Mutations in an antibody Fv modelled against GpW

The target was the GpW protein of Syntrophus gentianae: MAYSETDLSNLEAAIIALATGSRKVRVAMGDKIVEFSDTDLDKLKSLRRDMMAELPGTANQRYFLTTTGKGL

The starting Fv had these heavy and light chains: VH: QVQLQQSGPGLVKPSQTLSLTCTVAGGSISSSGYYWSWIRQPAGKGLEWIGRIYYDGDTNYNPSLKSRVTISVDTSKNQFSLRLSSVTAEDTAVYYCAREPIGENVPSLGMGVWGKGTTVTVSS VL: AIRMTQSPSSLSASVGDRVTITCQASQDVFIILNWYQQKPGKAPKLLIYVARRLATGVPSRFSGSGFGTDFTFTISSLQPEDIATYYCQQTDRGRWTFGQGTKLEIK

Here is the predicted structure of the unmutated complex.
Amino acid sequence: MAYSETDLSNLEAAIIALATGSRKVRVAMGDKIVEFSDTDLDKLKSLRRDMMAELPGTANQRYFLTTTGKGL
Amino acid sequence: QVQLQQSGPGLVKPSQTLSLTCTVAGGSISSSGYYWSWIRQPAGKGLEWIGRIYYDGDTNYNPSLKSRVTISVDTSKNQFSLRLSSVTAEDTAVYYCAREPIGENVPSLGMGVWGKGTTVTVSS
Amino acid sequence: AIRMTQSPSSLSASVGDRVTITCQASQDVFIILNWYQQKPGKAPKLLIYVARRLATGVPSRFSGSGFGTDFTFTISSLQPEDIATYYCQQTDRGRWTFGQGTKLEIK
């Protein structure tokens, strides 16, 4: 299973949105758009951990790069 | 600049309903980017979130208070309100309203807008 | 429900000291962890959001770090005006949970 940096970035934005009060989010995952609700939040956090394990290198510093320079 | 203006009585008798109002000034309560929240703090204690409302009327409440709490919104008056029923001395606190950014815009998450607080005492 | 545990509950430090306060969540909160300063008689003031970003107008001596369950708030050089109680706060599905607070005093 191959995740892109774009997939991870989209997932992180969805986690922030759901955690801070959005009821639903639409997330591009591969060639699909998937809708998640706030009841999926723990599943999304788990998926994020799995994606991080597959994207080594800058993983320890990733959220500095994605949260300081990327529009959500 | 958005400001939150609190109003409501500072003294409530036990078993009565506490009622507070927060008026949004310098902005619109009808905003898709925000929830409108109530928080309280007993003297010498920490902060406790009570609940929130979206401008369409949708609410979320702290489960520990849910049976006694009603939050409402009046978009024509640019106001949202808190009612807490069956109060006891344990409900004595400073009550704050606050604007809660929705997380789809991360820069807006750093916008902390709070009312100045209303001290509410529950006493015979 | 997610519990937030702050350490220490109180602390005394001298002007110019580096001050560190920690916050631990009972569950993974990603980076959705805020820090507030509250002075007596005032509403809480947001200092740091999403673990490490400074709110508008907050001096650069304040900083935050952390991810997941373990978070740190630092004042690099304590100033007299930093006397306050500090709270961490997380949001989970719109529900706010605060830490117990850390009372900071100047000795």
């Amino acid at each position: 299973m191959a995740y892109s940096e774009t997939d991870l970035s989209n997932l992180e934005a969805a986690i922030i949105a759901l955690a801070t009060g959005s009821r639903k989010v639409r997330v591009a995952m591969g060639d699909k758009i998937v809708e998640f609700s706030d009841t999926d939040l723990d599943k999304l956090k788990s998926l994020r951990r799995d994606m991080m394990a597959e994207l080594p290198g800058t993983a320890n510093q990733r959220y500095f790069l994605t949260t300081t320079g990327k529009g959500l | 600049q958005v400001q939150l203006q609190q109003s409501g009585p500072g003294l409530v008798k036990p078993s009565q309903t506490l009622s507070l109002t927060c008026t949004v000034a310098g902005g619109s309560i009808s905003s898709s980017g925000y929830y409108w929240s109530w928080i309280r703090q007993p003297a010498g204690k920490g902060l406790e979130w009570i609940g929130r409302i979206y401008y369409d009327g949708d609410t979320n409440y702290n489960p520990s208070l849910k049976s006694r709490v009603t939050i409402s919104v009046d978009t024509s008056k640019n106001q949202f309100s808190l009612r807490l029923s069956s109060v006891t001395a344990e409900d004595t606190a400073v009550y704050y309203c606050a604007r809660e950014p929705i997380g789809e815009n991360v820069p807006s998450l750093g916008m902390g807008v709070w009312g100045k607080g209303t001290t509410v005492t529950v006493s015979s | 429900a997610i519990r937030m545990t702050q350490s220490p509950s109180s602390l005394s430090a001298s002007v110019g000291d580096r001050v560190t306060i920690t916050c631990q969540a009972s569950q993974d909160v990603f980076i959705i962890l805020n820090w507030y300063q509250q002075k007596p008689g005032k509403a809480p003031k947001l200092l740091i959001y999403v673990a490490r970003r400074l709110a508008t107008g907050v001096p650069s001596r304040f900083s935050g770090s952390g991810f997941g369950t373990d978070f740190t708030f630092t004042i690099s050089s304590l100033q007299p005006e930093d006397i306050a109680t500090y709270y961490c706060q997380q949001t989970d599905r719109g529900r706010w949970t605060f830490g117990q607070g850390t009372k900071l005093e100047i000795k």

The site centred on target helix residues E12 to T20 and the following loop, G21 to R23, flanked by D38 to R49 and by Y63. Initially the heavy chain covered T20 and the loop, while the light chain lay across the helices. Numbering is sequential along each chain, and residues not marked heavy or light belong to the target. All structures and binding outcomes here are predictions, with no measurements behind them. Each step was compared with the template, the best design up to then.

Step 1. The variant with E to Y at heavy position 104 was predicted to bind about as well as the starting design. The glutamate in this CDR-H3 position had only grazed A17 and L72, whereas the tyrosine rested against I16. The pose shifted, light D92 paired with K45, and light T91 lost T20. Gains and losses may have cancelled, and the template stayed unchanged.

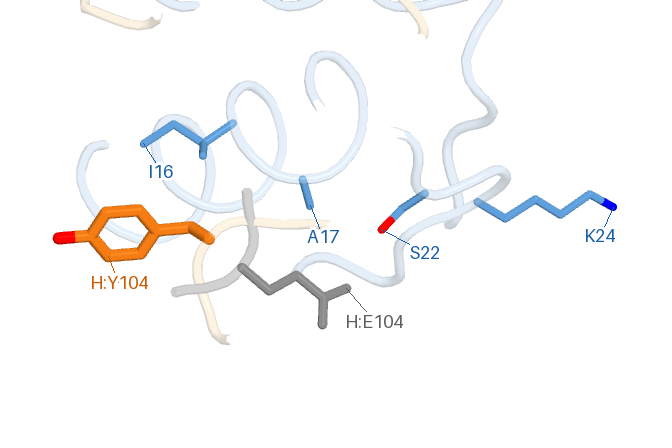
Heavy E104Y near target I16, A17, S22 and K24, with the old side chain gray, the new one orange and target residues blue. The close-ups each come from a single predicted structure, whose polar contacts are dashed; the text goes by what most predictions agree on, which may be fewer bonds.

Step 2. E to Y at heavy position 104, G to R at heavy position 110 and T to I at light position 91 together tightened the predicted hold. In a shifted pose, heavy Y104 lay against I16 and T20. Light I91 met T20 as the threonine had, but with a wholly nonpolar side chain, and heavy position 110 still made no steady contact. Better burial of T20 may have helped, although no single mutation could be credited. All three entered the template.

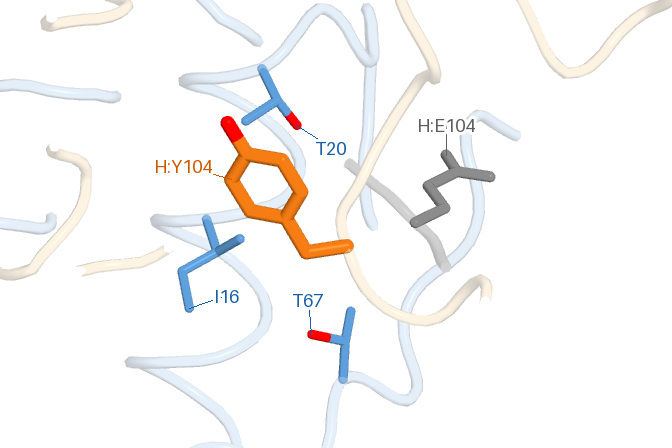
Heavy E104Y near target I16, T20 and T67, with the old binder superposed on the new pose.

Step 3. Light mutations D to L at position 28, D to V at position 92 and R to N at position 93 greatly diminished predicted binding. The variant could not be placed reliably and was dropped. In the template, light D28 had formed a salt bridge with R49 and light R93 one with D42, while light D92 lay loosely beside K45. Removing these complementary charges may have been costly.

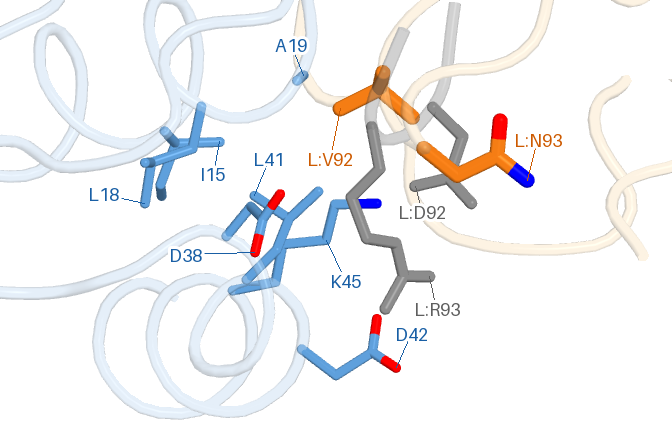
Light R93N and D92V, overlaid on the template's pose, near target A19, D38, L41, D42 and K45.

Step 4. I to Y at light position 91 left the Fv binding far less tightly in the prediction. The isoleucine had sat against T20, but the variant found no dependable pose and was discarded. An aromatic ring was probably too large for this space.

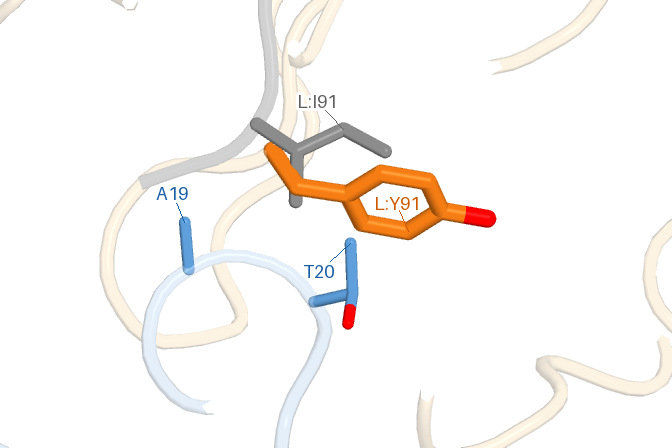
Light I91Y beside target A19 and T20.

Step 5. G to E at light position 94 appeared to compromise modelled binding severely. The glycine in CDR-L3 had shared a backbone hydrogen bond with A19, whereas the glutamate made no steady contact. The pose moved and light R93 lost its salt bridge to D42. Such a close approach probably depended on glycine's small size or flexibility, and glycine was retained.

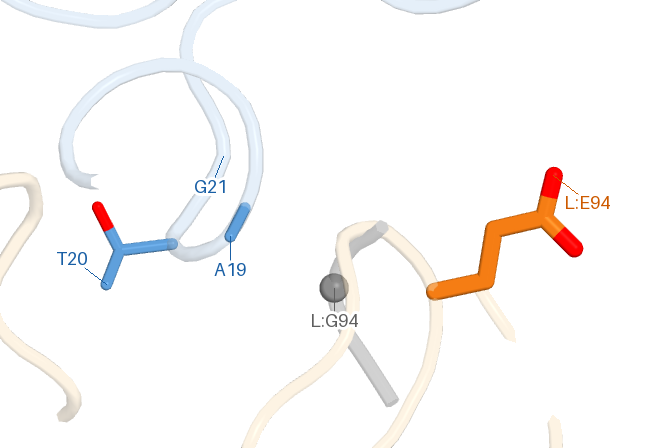
Light G94E beside target A19, T20 and G21.

Step 6. The variant with I to L at light position 31 was predicted to bind worse. The isoleucine had brushed I16 and Y63, and the leucine kept no steady contact. Because the two are isomers, branching near the backbone may have mattered, though such faint contacts explained little. Isoleucine stayed.

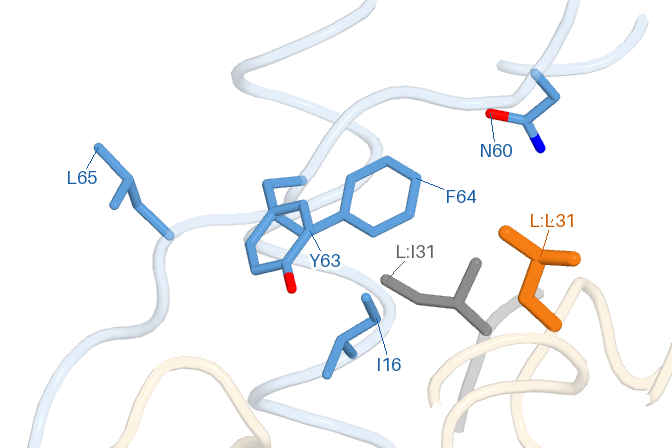
Light I31L near target I16, Y63, F64 and L65.

Step 7. G to L at light position 94 loosened the predicted hold. The backbone bond to A19 vanished again, light F30 lost I15, and light R93 lost D42, although heavy D58 settled against R23. Since an acidic and a nonpolar replacement both broke the bond to A19, the likely problem was having a sizeable side chain here. The template was kept.

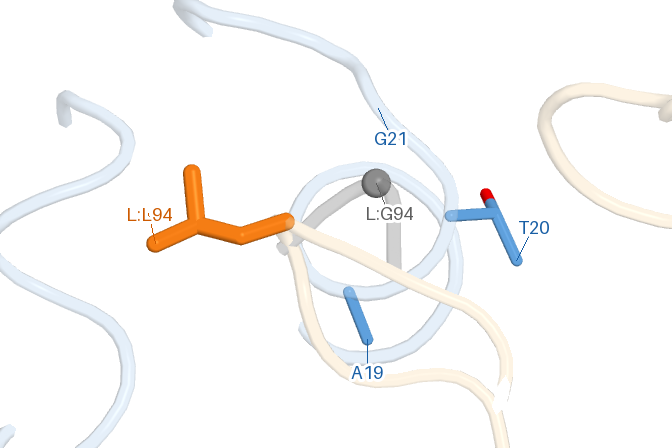
Light G94L beside target A19, T20 and G21.

Step 8. I to L at heavy position 102, R to Y at light position 52 and G to P at light position 94 sharply diminished computed binding. No reliable complex emerged, and none was kept. Heavy I102 had skimmed T20 and S22, and light R52 had hydrogen-bonded to the R62 backbone. Proline, with its rigid ring and no backbone NH, was a plausible culprit at the sensitive glycine position, but it was not isolated.

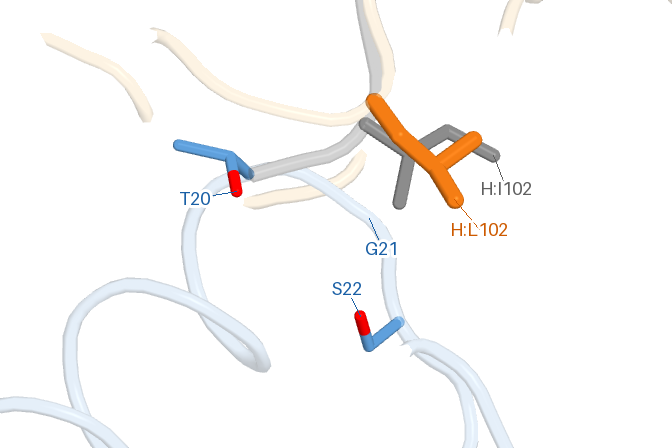
Heavy I102L, overlaid on the template's pose, near target T20, G21 and S22.

Step 9. With R to H at light position 53 and I to V at light position 91, the Fv was expected to bind less tightly. The histidine grazed L65 where the arginine had grazed F64. The shorter valine only brushed A19 and T20, where isoleucine had pressed against T20. Poorer filling could account for the decline, but the effects were not separated. Both were set aside.

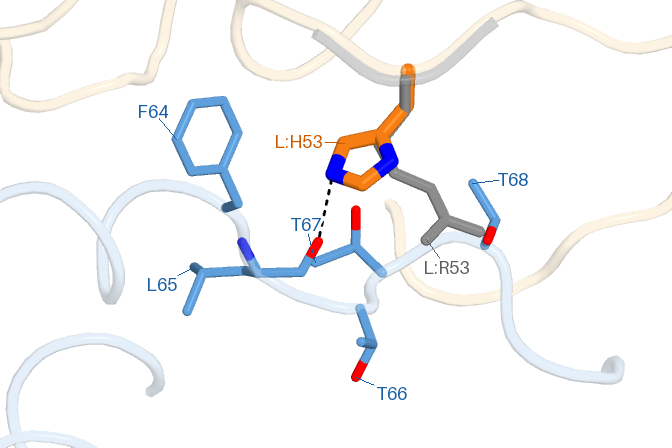
Light R53H near target residues F64 to T68.

Step 10. E to Q at heavy position 100 appeared to boost modelled binding. Both side chains only skimmed T20. The pose shifted and heavy I102 gained G21, yet heavy Y104 lost T20, light R93 lost its bridge to D42, and heavy R52 approached the like-charged R23. These contacts did not explain the gain; perhaps a neutral amide was cheaper to bury than a carboxylate. The mutation joined the template.

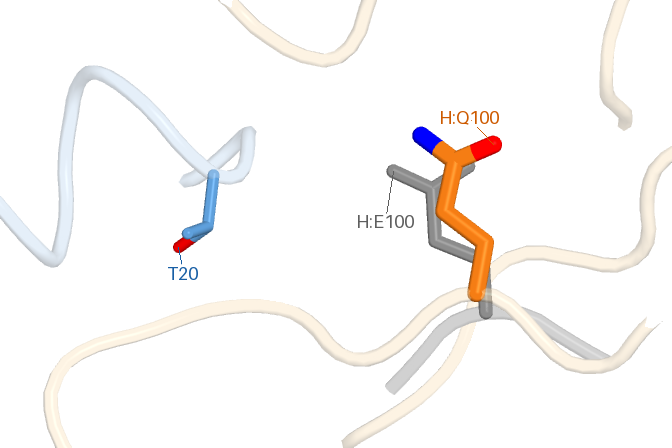
Heavy E100Q beside target T20.

Step 11. The variant with D to L at light position 28, D to S at light position 92 and R to K at light position 93 was predicted to bind far worse. It had no trustworthy pose and was dropped. Lysine preserved the charge of light R93, which had lain along D38 and L41, but that did not rescue the combination. The one mutation shared with step 3 was at light position 28.

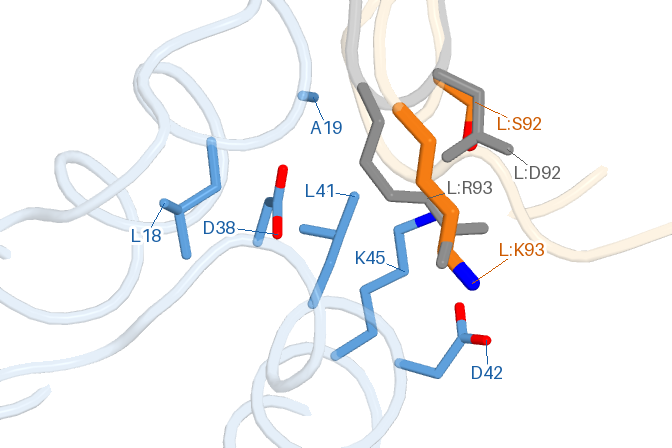
Light R93K and D92S, overlaid on the template's pose, near target A19, D38, L41, D42 and K45.

Step 12. D to L at light position 28, alone, left the predicted hold much looser. The leucine kept the backbone hydrogen bond to K45 and also leaned against that residue. However, the pose shifted, light F30 lost I16 and heavy I102 lost G21. Light D92 and R93 gained salt bridges to K45 and D42, though light D92 also neared the like-charged D42. An acid probably suited the basic K45 and R49 patch better, even though this template showed no bridge to R49. Aspartate stayed, and its loss might alone have accounted for steps 3 and 11.

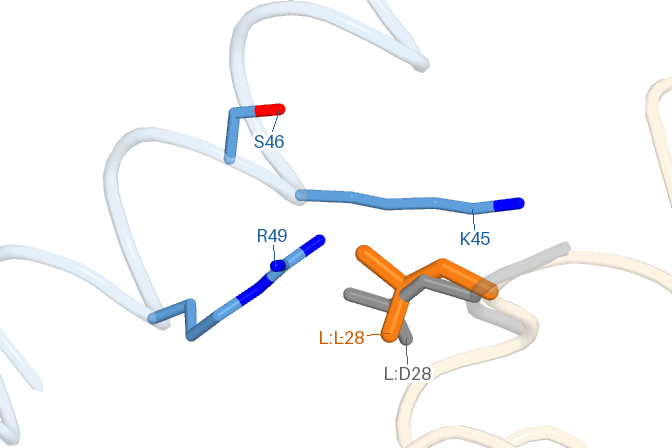
Light D28L beside target K45, S46 and R49.

Step 13. P to E at heavy position 107 and I to V at light position 32 together enhanced predicted binding. Heavy position 107 had no steady contact before or after, and the valine kept the isoleucine's contacts with I16 and A19. Elsewhere, heavy Y104 gained S22, heavy L109 gained T20 and light I31 gained I16. A smaller side chain or a freer CDR-H3 may have let these neighbours settle closer. Both mutations were carried forward.

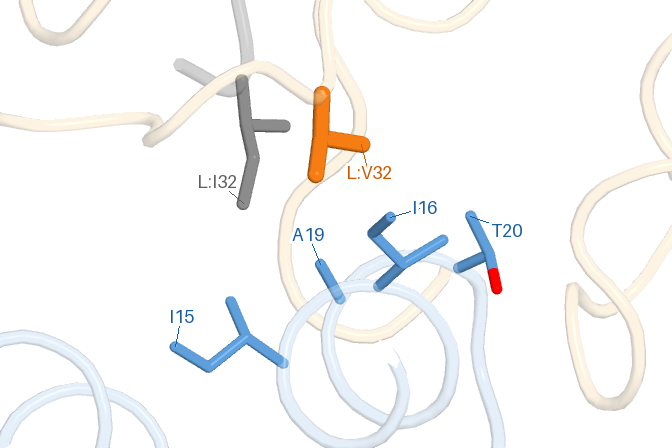
Light I32V near target I15, I16, A19 and T20.

Step 14. G to F at heavy position 103, F to W at light position 30 and G to M at light position 94 left the Fv binding far less tightly by prediction. The variant could not be positioned with confidence and was discarded. The glycines had made backbone hydrogen bonds to T20 and A19, and light F30 had nestled among E12, I15, I16, R48, Y63 and L72. Each mutation added bulk at a close contact, so any could have caused crowding.

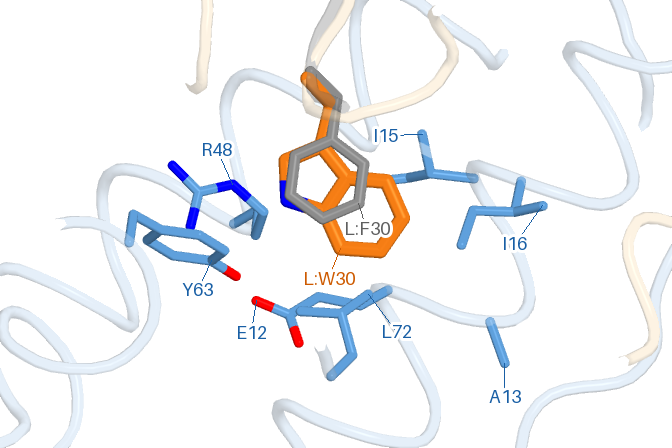
Light F30W, overlaid on the template's pose, near target E12, I15, I16, R48, Y63 and L72.

Step 15. L to I at heavy position 109, F to L at light position 30 and I to V at light position 91 appeared to compromise computed binding heavily. Heavy I109 lost T20, although light V91 kept it. Light L30 retained E12, I15 and R48 but no longer reached I16, Y63 or L72. In the shifted pose light D28 lost R49, while light R93 regained D42. Thinner nonpolar packing was a likely cause, with no mutation singled out, and the template stood.

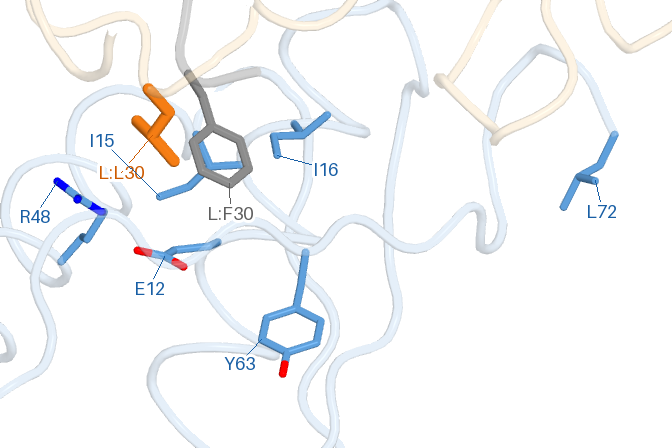
Light F30L near target E12, I15, I16, R48, Y63 and L72.

Step 16. The variant with S to A at heavy position 108 was predicted to bind about as well. Neither residue made steady contact with the target, so the hydroxyl probably contributed little. The template was unchanged.

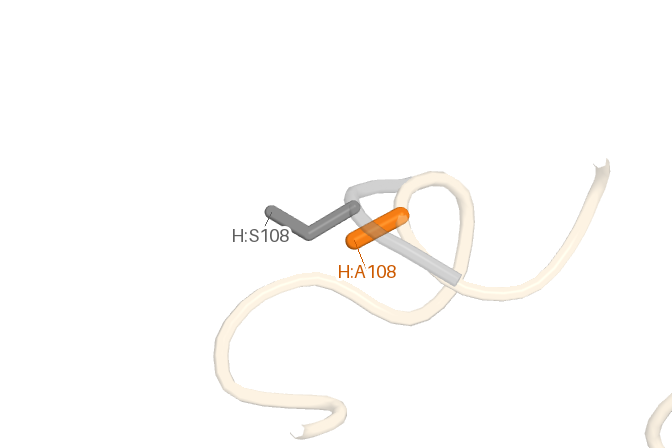
Heavy S108A, with no target residue close enough to be drawn.

The best design came from step 13 and was predicted to bind far better than the start, with a confidently modelled interface. It carried heavy E100Q, E104Y, P107E and G110R, and light I32V and T91I.

Its sequences were: VH: QVQLQQSGPGLVKPSQTLSLTCTVAGGSISSSGYYWSWIRQPAGKGLEWIGRIYYDGDTNYNPSLKSRVTISVDTSKNQFSLRLSSVTAEDTAVYYCARQPIGYNVESLRMGVWGKGTTVTVSS VL: AIRMTQSPSSLSASVGDRVTITCQASQDVFIVLNWYQQKPGKAPKLLIYVARRLATGVPSRFSGSGFGTDFTFTISSLQPEDIATYYCQQIDRGRWTFGQGTKLEIK

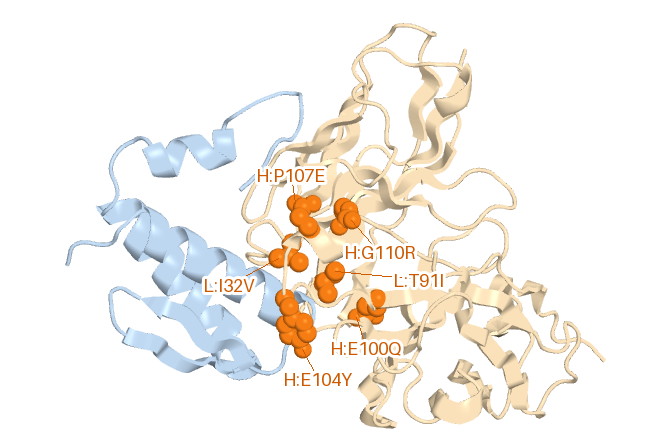
The final complex, with the target pale blue, the Fv pale orange and side chains differing from the start as orange spheres.

Overall, the predictions favored nonpolar cover for I16, A19 and T20. That meant phenylalanine at light position 30, spanning I15, I16 and Y63, with isoleucine at light 31 and 91, valine at light 32 and leucine at heavy 109. Support for light 30 and 32 and heavy 109 came only from contacts and combined mutations. The models also favored glycine at light 94 for the backbone bond to A19, aspartate at light 28 facing K45 and R49, and neutral glutamine at heavy 100. Heavy G103 bonded to T20, heavy Y35 and D58 held G21 and R23, and light R93 bonded to the A19 backbone, though none was tested alone. The salt bridge to D42 seemed dispensable. The changes most clearly disfavored were sizeable side chains at light 94, tyrosine at light 91, and leucine at light 28 or 31.